# Editing a minibinder against the copper chaperone CopZ

The target is CopZ from Micrococcales, possibly a single domain of the protein: MTTVTTLNVTGMTCGHCASAVTSELKALDDVQDVSVELHAGGTSRVAVVSKLPLTEAPLRDAVDEAGYAVESVEVLENAVAAESSAQAPARQATHTLPIVEK

The starting design is a helical minibinder of 86 residues: SPSLPFQIIIPLLILKAIEKAINPENPDKKEDLSKQEKEDIRKLLDRADDIREMAKKAGVSKKDRKRLKKMKKYQKKIKKLLKEMQ

Backbone model:
Amino acid sequence: MTTVTTLNVTGMTCGHCASAVTSELKALDDVQDVSVELHAGGTSRVAVVSKLPLTEAPLRDAVDEAGYAVESVEVLENAVAAESSAQAPARQATHTLPIVEK
Amino acid sequence: SPSLPFQIIIPLLILKAIEKAINPENPDKKEDLSKQEKEDIRKLLDRADDIREMAKKAGVSKKDRKRLKKMKKYQKKIKKLLKEMQ
Repeated sequence: MTTVTTLNVTGMTCGHCASAVTSELKALDDVQDVSVELHAGGTSRVAVVSKLPLTEAPLRDAVDEAGYAVESVEVLENAVAAESSAQAPARQATHTLPIVEK
Repeated sequence: SPSLPFQIIIPLLILKAIEKAINPENPDKKEDLSKQEKEDIRKLLDRADDIREMAKKAGVSKKDRKRLKKMKKYQKKIKKLLKEMQ
């Protein structure tokens, strides 16, 4: 099965930024693929593909390592089924984990 | 509401993932598909045709045109693999 995790990322301004984020995310175990829709000066969207749902913390850490911040995370666990019948419902399953206190 | 580039990105990534799952580099990792999964993939292939047609009419960036070509490539591969599974 296929899971697509969408990261909404702030701070990205150029194609080099997108490549850095892609490289950090692809270095994670279980990440099959990454694609970036760059929105310079705003919130860019990063699609991450895996077989199983990913733990959010490693995703946030990878984006932080590249120099940027994850604003929110959206998870689509049955991506094939969802995309095959998509009539663009506005709501999707969203998993946001609290940041652990220091 | 997803942007036009993201409406292209998501199905492309899913199609690529499907192709890798049913035609992996390591044959020991080949995934079997249920009847429902095969049906969902066939629907996605038809939707991908619609997405590519819509994107061509709307006019898209050079980067998105490359994505559409890849989408067509993965659609062809998946169609062939599904026929071989019947």

The site has two parts. The target's strands present Val4, Thr6, Ser35, Ala47 and Val49, bordered by charged Asp33, Glu37 and Arg45, while a target helix adds Ala79, Val80, Ala81, Glu83 and Ser84. Binder helix 1 spans both, with Phe6 and Leu13 on the strands and Ile14 bridging to the helix. Binder helix 2 lies along the target helix. All structures and outcomes here come from a prediction model, and real binding may differ.

Round 1. I10M/E37Q/R47K leaves predicted affinity about the same, so the starting design stays. Binder Met10 rests against target Val4, which isoleucine only grazed. Binder Lys47 gives up arginine's salt bridge to target Glu83 but hydrogen bonds to the backbone there and at Ala86, while binder Gln37 remains peripheral. Small gains and losses may cancel.

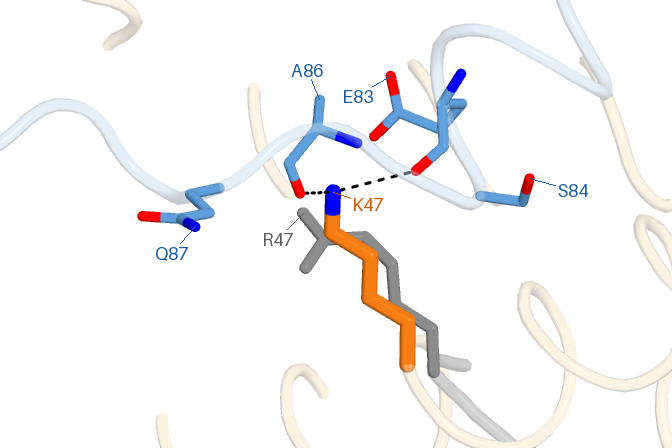
R47K beside target Glu83, Ser84, Ala86 and Gln87, with the old side chain gray, the new one orange and target residues blue. These views use one predicted model apiece and draw its polar contacts as dashes; the text counts only contacts that most of the models share.

Round 2. L13A/D40G/R67Y is strongly disfavored by the calculation. Binder Leu13 covered target Asp33, Ser35 and Val49, a patch that alanine hardly reaches. Binder Gly40 loses the contact with target Ala81, Tyr67 finds no stable partner, and the binder shifts position. Lost packing is a plausible cause, though glycine could also destabilize helix 2.

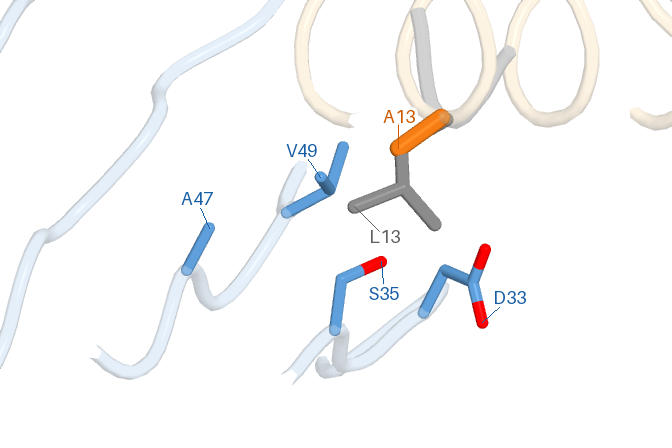
L13A with target Asp33, Ser35, Ala47 and Val49.

Round 3. With P2D/I9K/E37K, predicted affinity decreases sharply. Yet binder Asp2 gains a salt bridge to target Arg45, binder Lys9 pairs with target Glu37 and the Val36 backbone, and binder Lys37 meets target Met1. These gains do not explain the result; perhaps stripping water from the charges costs more than pairing returns.

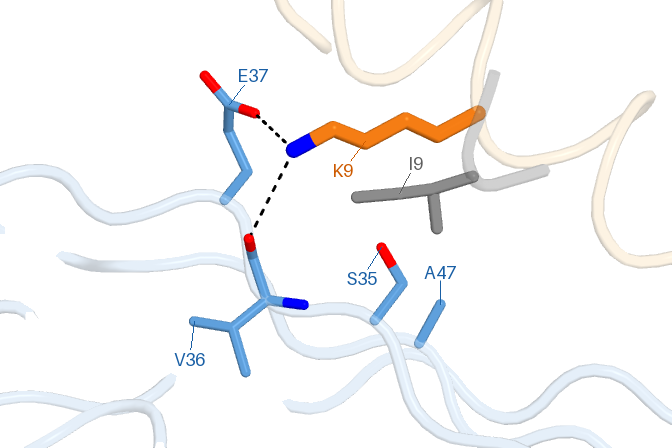
I9K with target Ser35, Val36, Glu37 and Ala47.

Round 4. P11V is predicted to improve binding and becomes the best design so far. Valine itself touches target Glu83 less than proline did, but binder Ile10 now settles against that residue and binder Met54 reaches target Ala88, while binder Pro5 leaves target Glu37. Proline cannot donate a backbone hydrogen bond, so replacing it probably helps helix 1 form and seat itself.

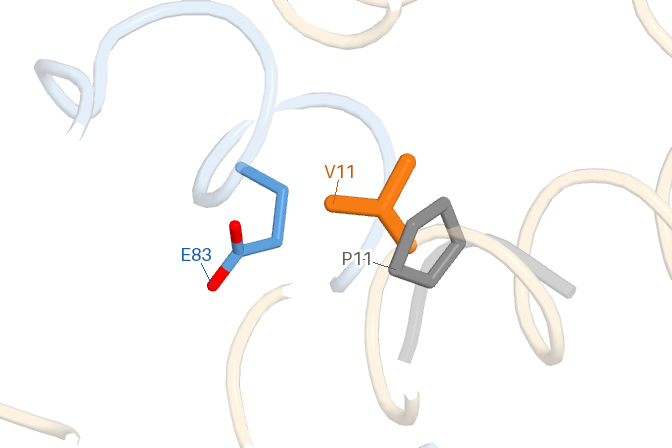
P11V next to target Glu83.

Round 5. I10T/A17E/D40N is expected to reduce affinity greatly and is dropped. Binder Thr10 largely withdraws from target Glu83, and Glu17 presses on target Thr2, Gln32 and Val49, which alanine merely brushed. Binder Asn40 keeps target Ala81, but helix 2 loses packing at target Ser84 and Ala86. Polar groups on the hydrophobic face of helix 1 may be responsible.

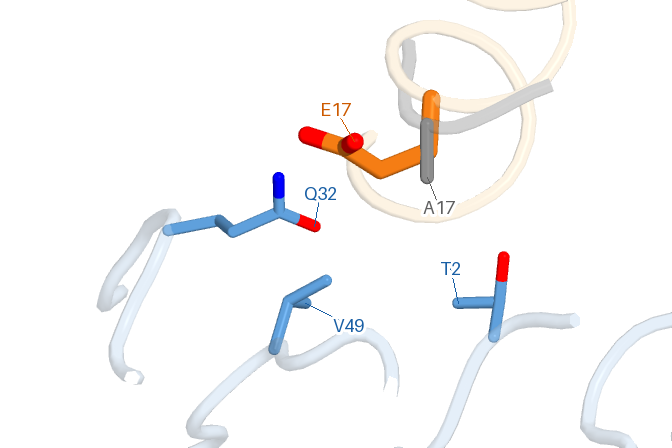
A17E with target Thr2, Gln32 and Val49.

Round 6. The calculation favors I10V/I41Y/M54R, and all three edits join P11V. Binder Tyr41 lies against target Val80, which isoleucine scarcely reached, and binder Val10 holds on to target Glu83. Binder Arg47 adds packing there, although Arg54 leaves target Ala88 and binder Glu31 loses its salt bridge to target Lys51. The aromatic ring covering a valine is an attractive explanation, but its contribution is not isolated.

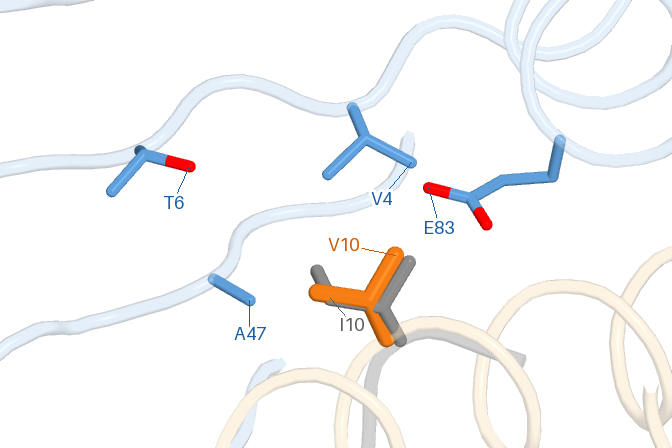
I10V with target Val4, Thr6, Ala47 and Glu83.

Round 7. D64T makes no appreciable difference to predicted binding and is not kept. Neither side chain at this helix 3 position engages the target consistently. Binder Val10 loses its packing on target Glu83, suggesting that this contact matters little.

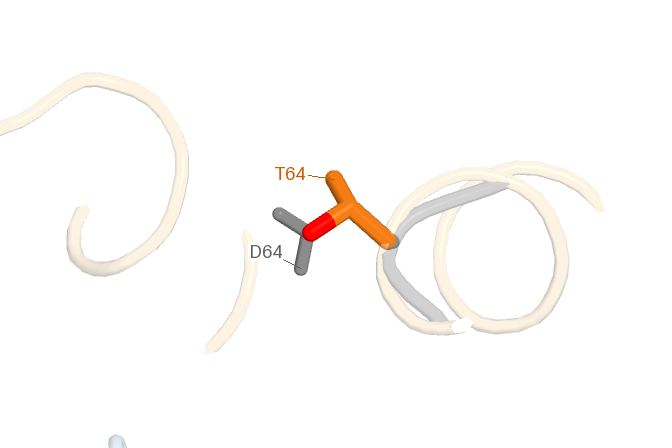
D64T, with no target residue near enough to draw.

Round 8. V10I/L13K/A17I is predicted to impair binding severely. The model cannot place the binder reliably, so the new contacts are unknown. Isoleucine was accommodated at binder position 10 earlier, which directs suspicion toward the charge replacing Leu13 over target Ala47 and Val49, or the added bulk at position 17.

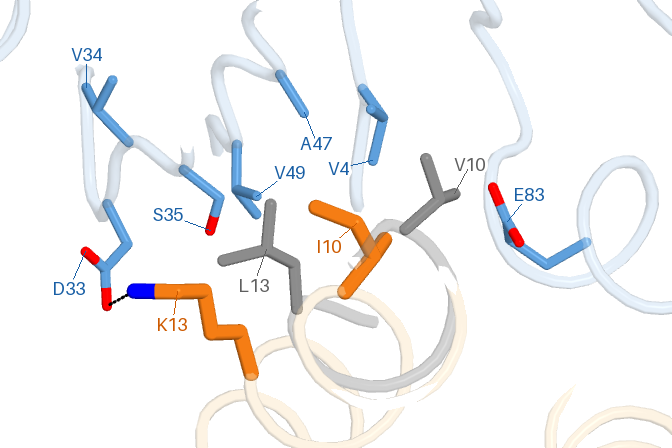
L13K and V10I with target Val4, Asp33, Val34, Ser35, Ala47, Val49 and Glu83.

Round 9. For L13Y/K20R/R47Q, predicted affinity decreases steeply. No dependable arrangement of the complex emerges. Tyrosine may be too large for the seat of binder Leu13, and neutral glutamine cannot reproduce the salt bridge from binder Arg47 to target Glu83. Binder Lys20 had little contact to lose.

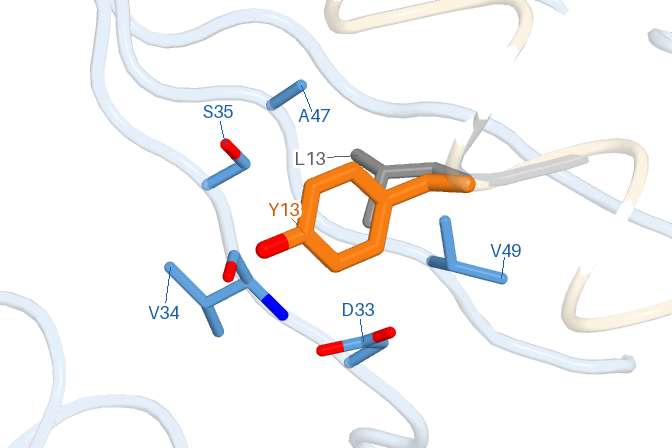
L13Y, laid onto the earlier design's pose, with target Asp33, Val34, Ser35, Ala47 and Val49.

Round 10. I51L/K69E/I78V is expected to enhance affinity and is carried into the best design so far. None of these positions in helices 2 and 3 has a lasting contact with the target, before or after. Binder Arg47 loses packing on target Glu83 while keeping the salt bridge. The contacts do not account for the gain, which may arise within the binder's own fold.

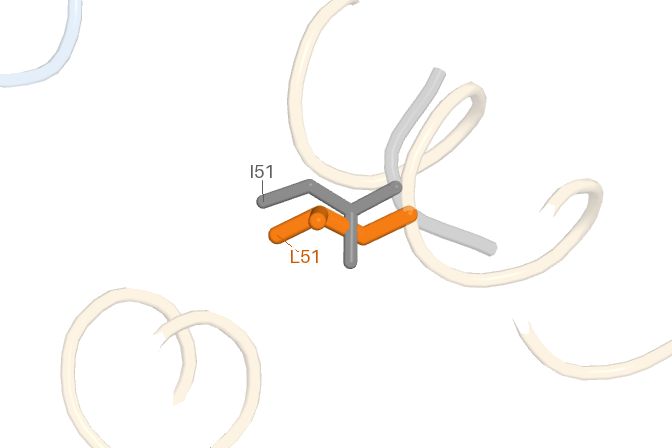
I51L, with no target residue close enough to show.

Round 11. The calculation strongly disfavors I9V/A17L/D28E. Binder residue 9 moves its packing from target Glu37 to Ser35, Leu17 leans on target Thr2, Gln32 and Val49, and Glu28 forms a salt bridge to target Lys51. As in round 5, the extra contact at position 17 may amount to crowding, though the other edits could share the blame.

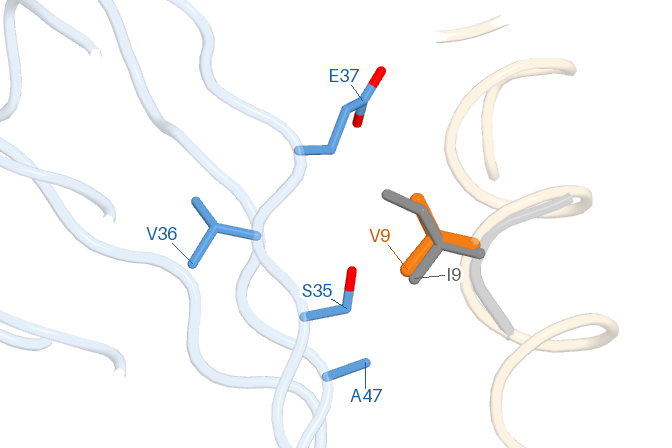
I9V with target Ser35, Val36, Glu37 and Ala47.

Round 12. I9K/L13Q/R47K is expected to reduce affinity substantially. The binder's placement is too uncertain to read contacts from. Since R47K was tolerated in round 1, the likelier cause is making binder Ile9 and Leu13 polar where they lay against the target's strands.

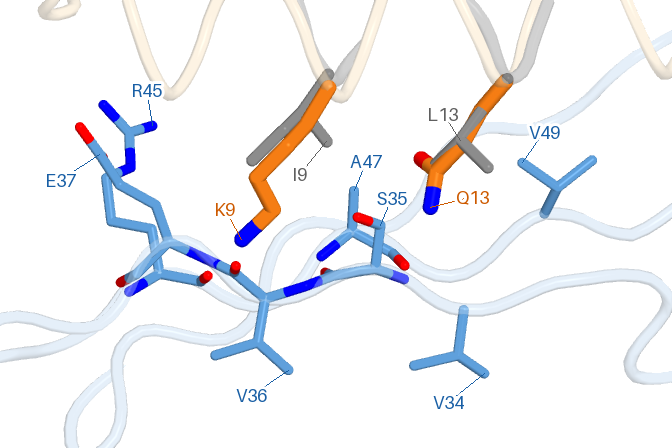
L13Q and I9K, laid onto the earlier design's pose, with target Val34, Ser35, Val36, Glu37, Arg45, Ala47 and Val49.

Round 13. After K20E, predicted affinity is essentially unchanged, and lysine stays. Binder Glu20 hydrogen bonds to target Gln32, which lysine only skimmed. A bond at the rim competes with water and probably yields little.

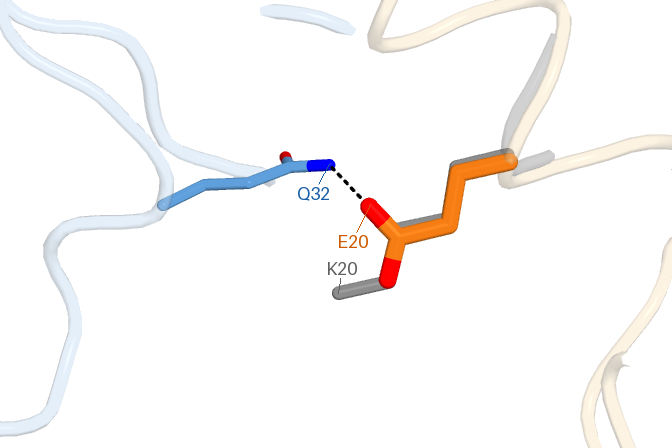
K20E next to target Gln32.

Round 14. F6I/A17V/R67H is predicted to impair binding greatly. The ring of binder Phe6 spanned target Thr6, Glu37, Arg45 and Ala47, whereas isoleucine retains only Thr6 and Arg45. Binder His67 loses arginine's hydrogen bond to the backbone of target Val36, and binder Val17 touches as lightly as alanine did. Either loss could matter, as could valine's weaker preference for a helix.

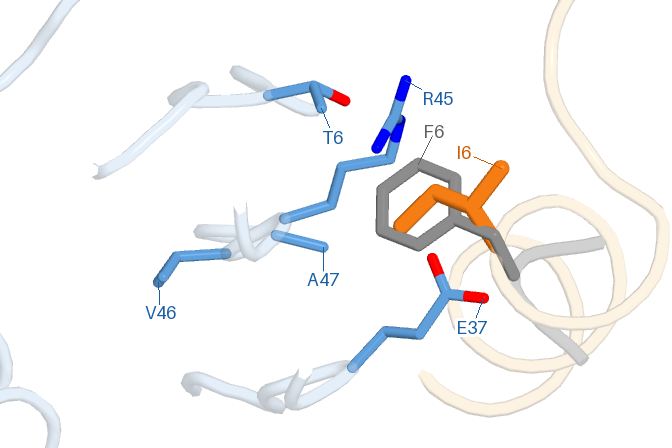
F6I with target Thr6, Glu37, Arg45, Val46 and Ala47.

Round 15. With I14V/K16A/K43F, predicted affinity decreases. The shorter binder Val14 keeps target Val80 but loses Val4, Ala79 and Glu83, and binder Ala16 cannot form the salt bridge to target Asp33. New contacts along helix 2, including Phe43 against target Ala88, apparently do not compensate.

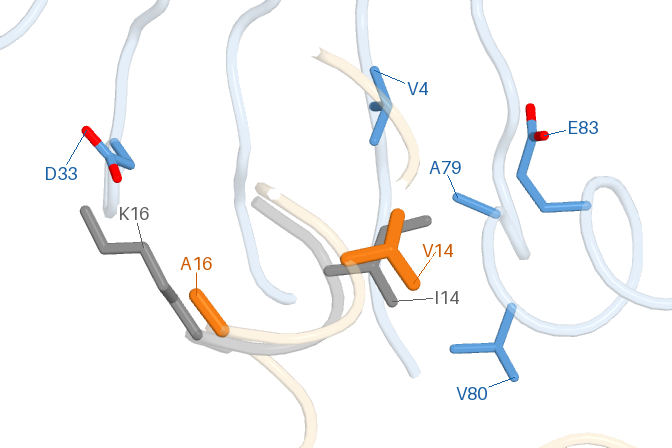
I14V and K16A with target Val4, Asp33, Ala79, Val80 and Glu83.

Round 16. P2I/P5E/F6Y is disfavored by the calculation. Binder Tyr6 preserves the ring's contacts and adds a hydrogen bond to target Thr6, while binder Ile2 stays marginal. Binder Glu5, however, brings a negative charge close to target Glu37. Repulsion is a reasonable inference, though a cost from the tyrosine cannot be excluded.

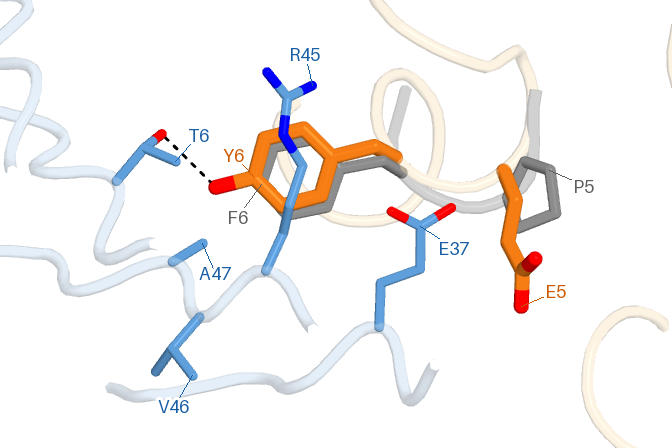
F6Y and P5E with target Thr6, Glu37, Arg45, Val46 and Ala47.

Round 17. L13K/K20Y/D28N is expected to reduce affinity drastically. The model again settles on no trustworthy complex. Binder Lys20 and Asp28 only grazed the target, so the likeliest culprit is the edit shared with round 8, which trades the well-packed Leu13 for a charge.

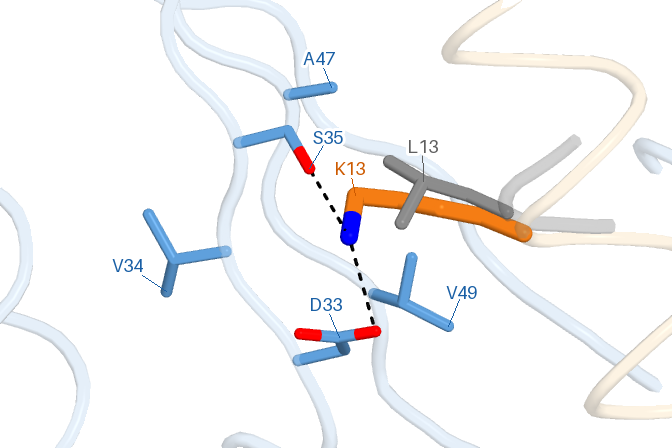
L13K with target Asp33, Val34, Ser35, Ala47 and Val49.

The best design overall comes from round 10 and carries I10V/P11V/I41Y/I51L/M54R/K69E/I78V. The calculation favors it strongly over the start and models its interface with confidence.

Its sequence is: SPSLPFQIIVVLLILKAIEKAINPENPDKKEDLSKQEKEDYRKLLDRADDLRERAKKAGVSKKDRKRLEKMKKYQKKVKKLLKEMQ

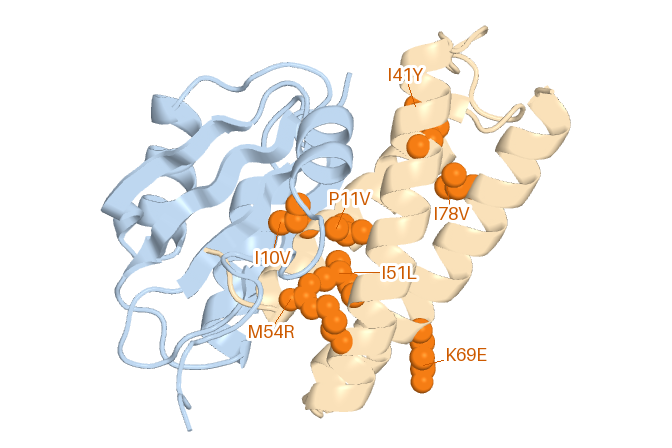
The final complex, with the target pale blue, the binder pale orange and side chains that differ from the start as orange spheres.

For this target, the predictions favor a binder whose first helix offers a closely fitted hydrophobic face. That means an aromatic ring at position 6 over target Thr6 and Ala47, isoleucine at 9, leucine at 13 over target Ala47 and Val49, and isoleucine at 14 between target Val4 and Val80. Every variant that replaces Leu13 or enlarges Ala17 is strongly disfavored, although always alongside other edits. Valine in place of binder Pro11 is the only gain traced to a single edit.

Around that core, the favored design covers target Val80 with Ile18 and Tyr41, pairs Lys16 with target Asp33 and Arg47 with target Glu83, and reaches the backbone of target Val36 with Arg67. Edits away from the interface can also raise predicted affinity. The predictions argue against shrinking the core residues at binder positions 6, 9, 13 and 14, making 9 or 13 polar, or placing an acid beside target Glu37, and they give no reason to trade core packing for extra polar contacts at the rim.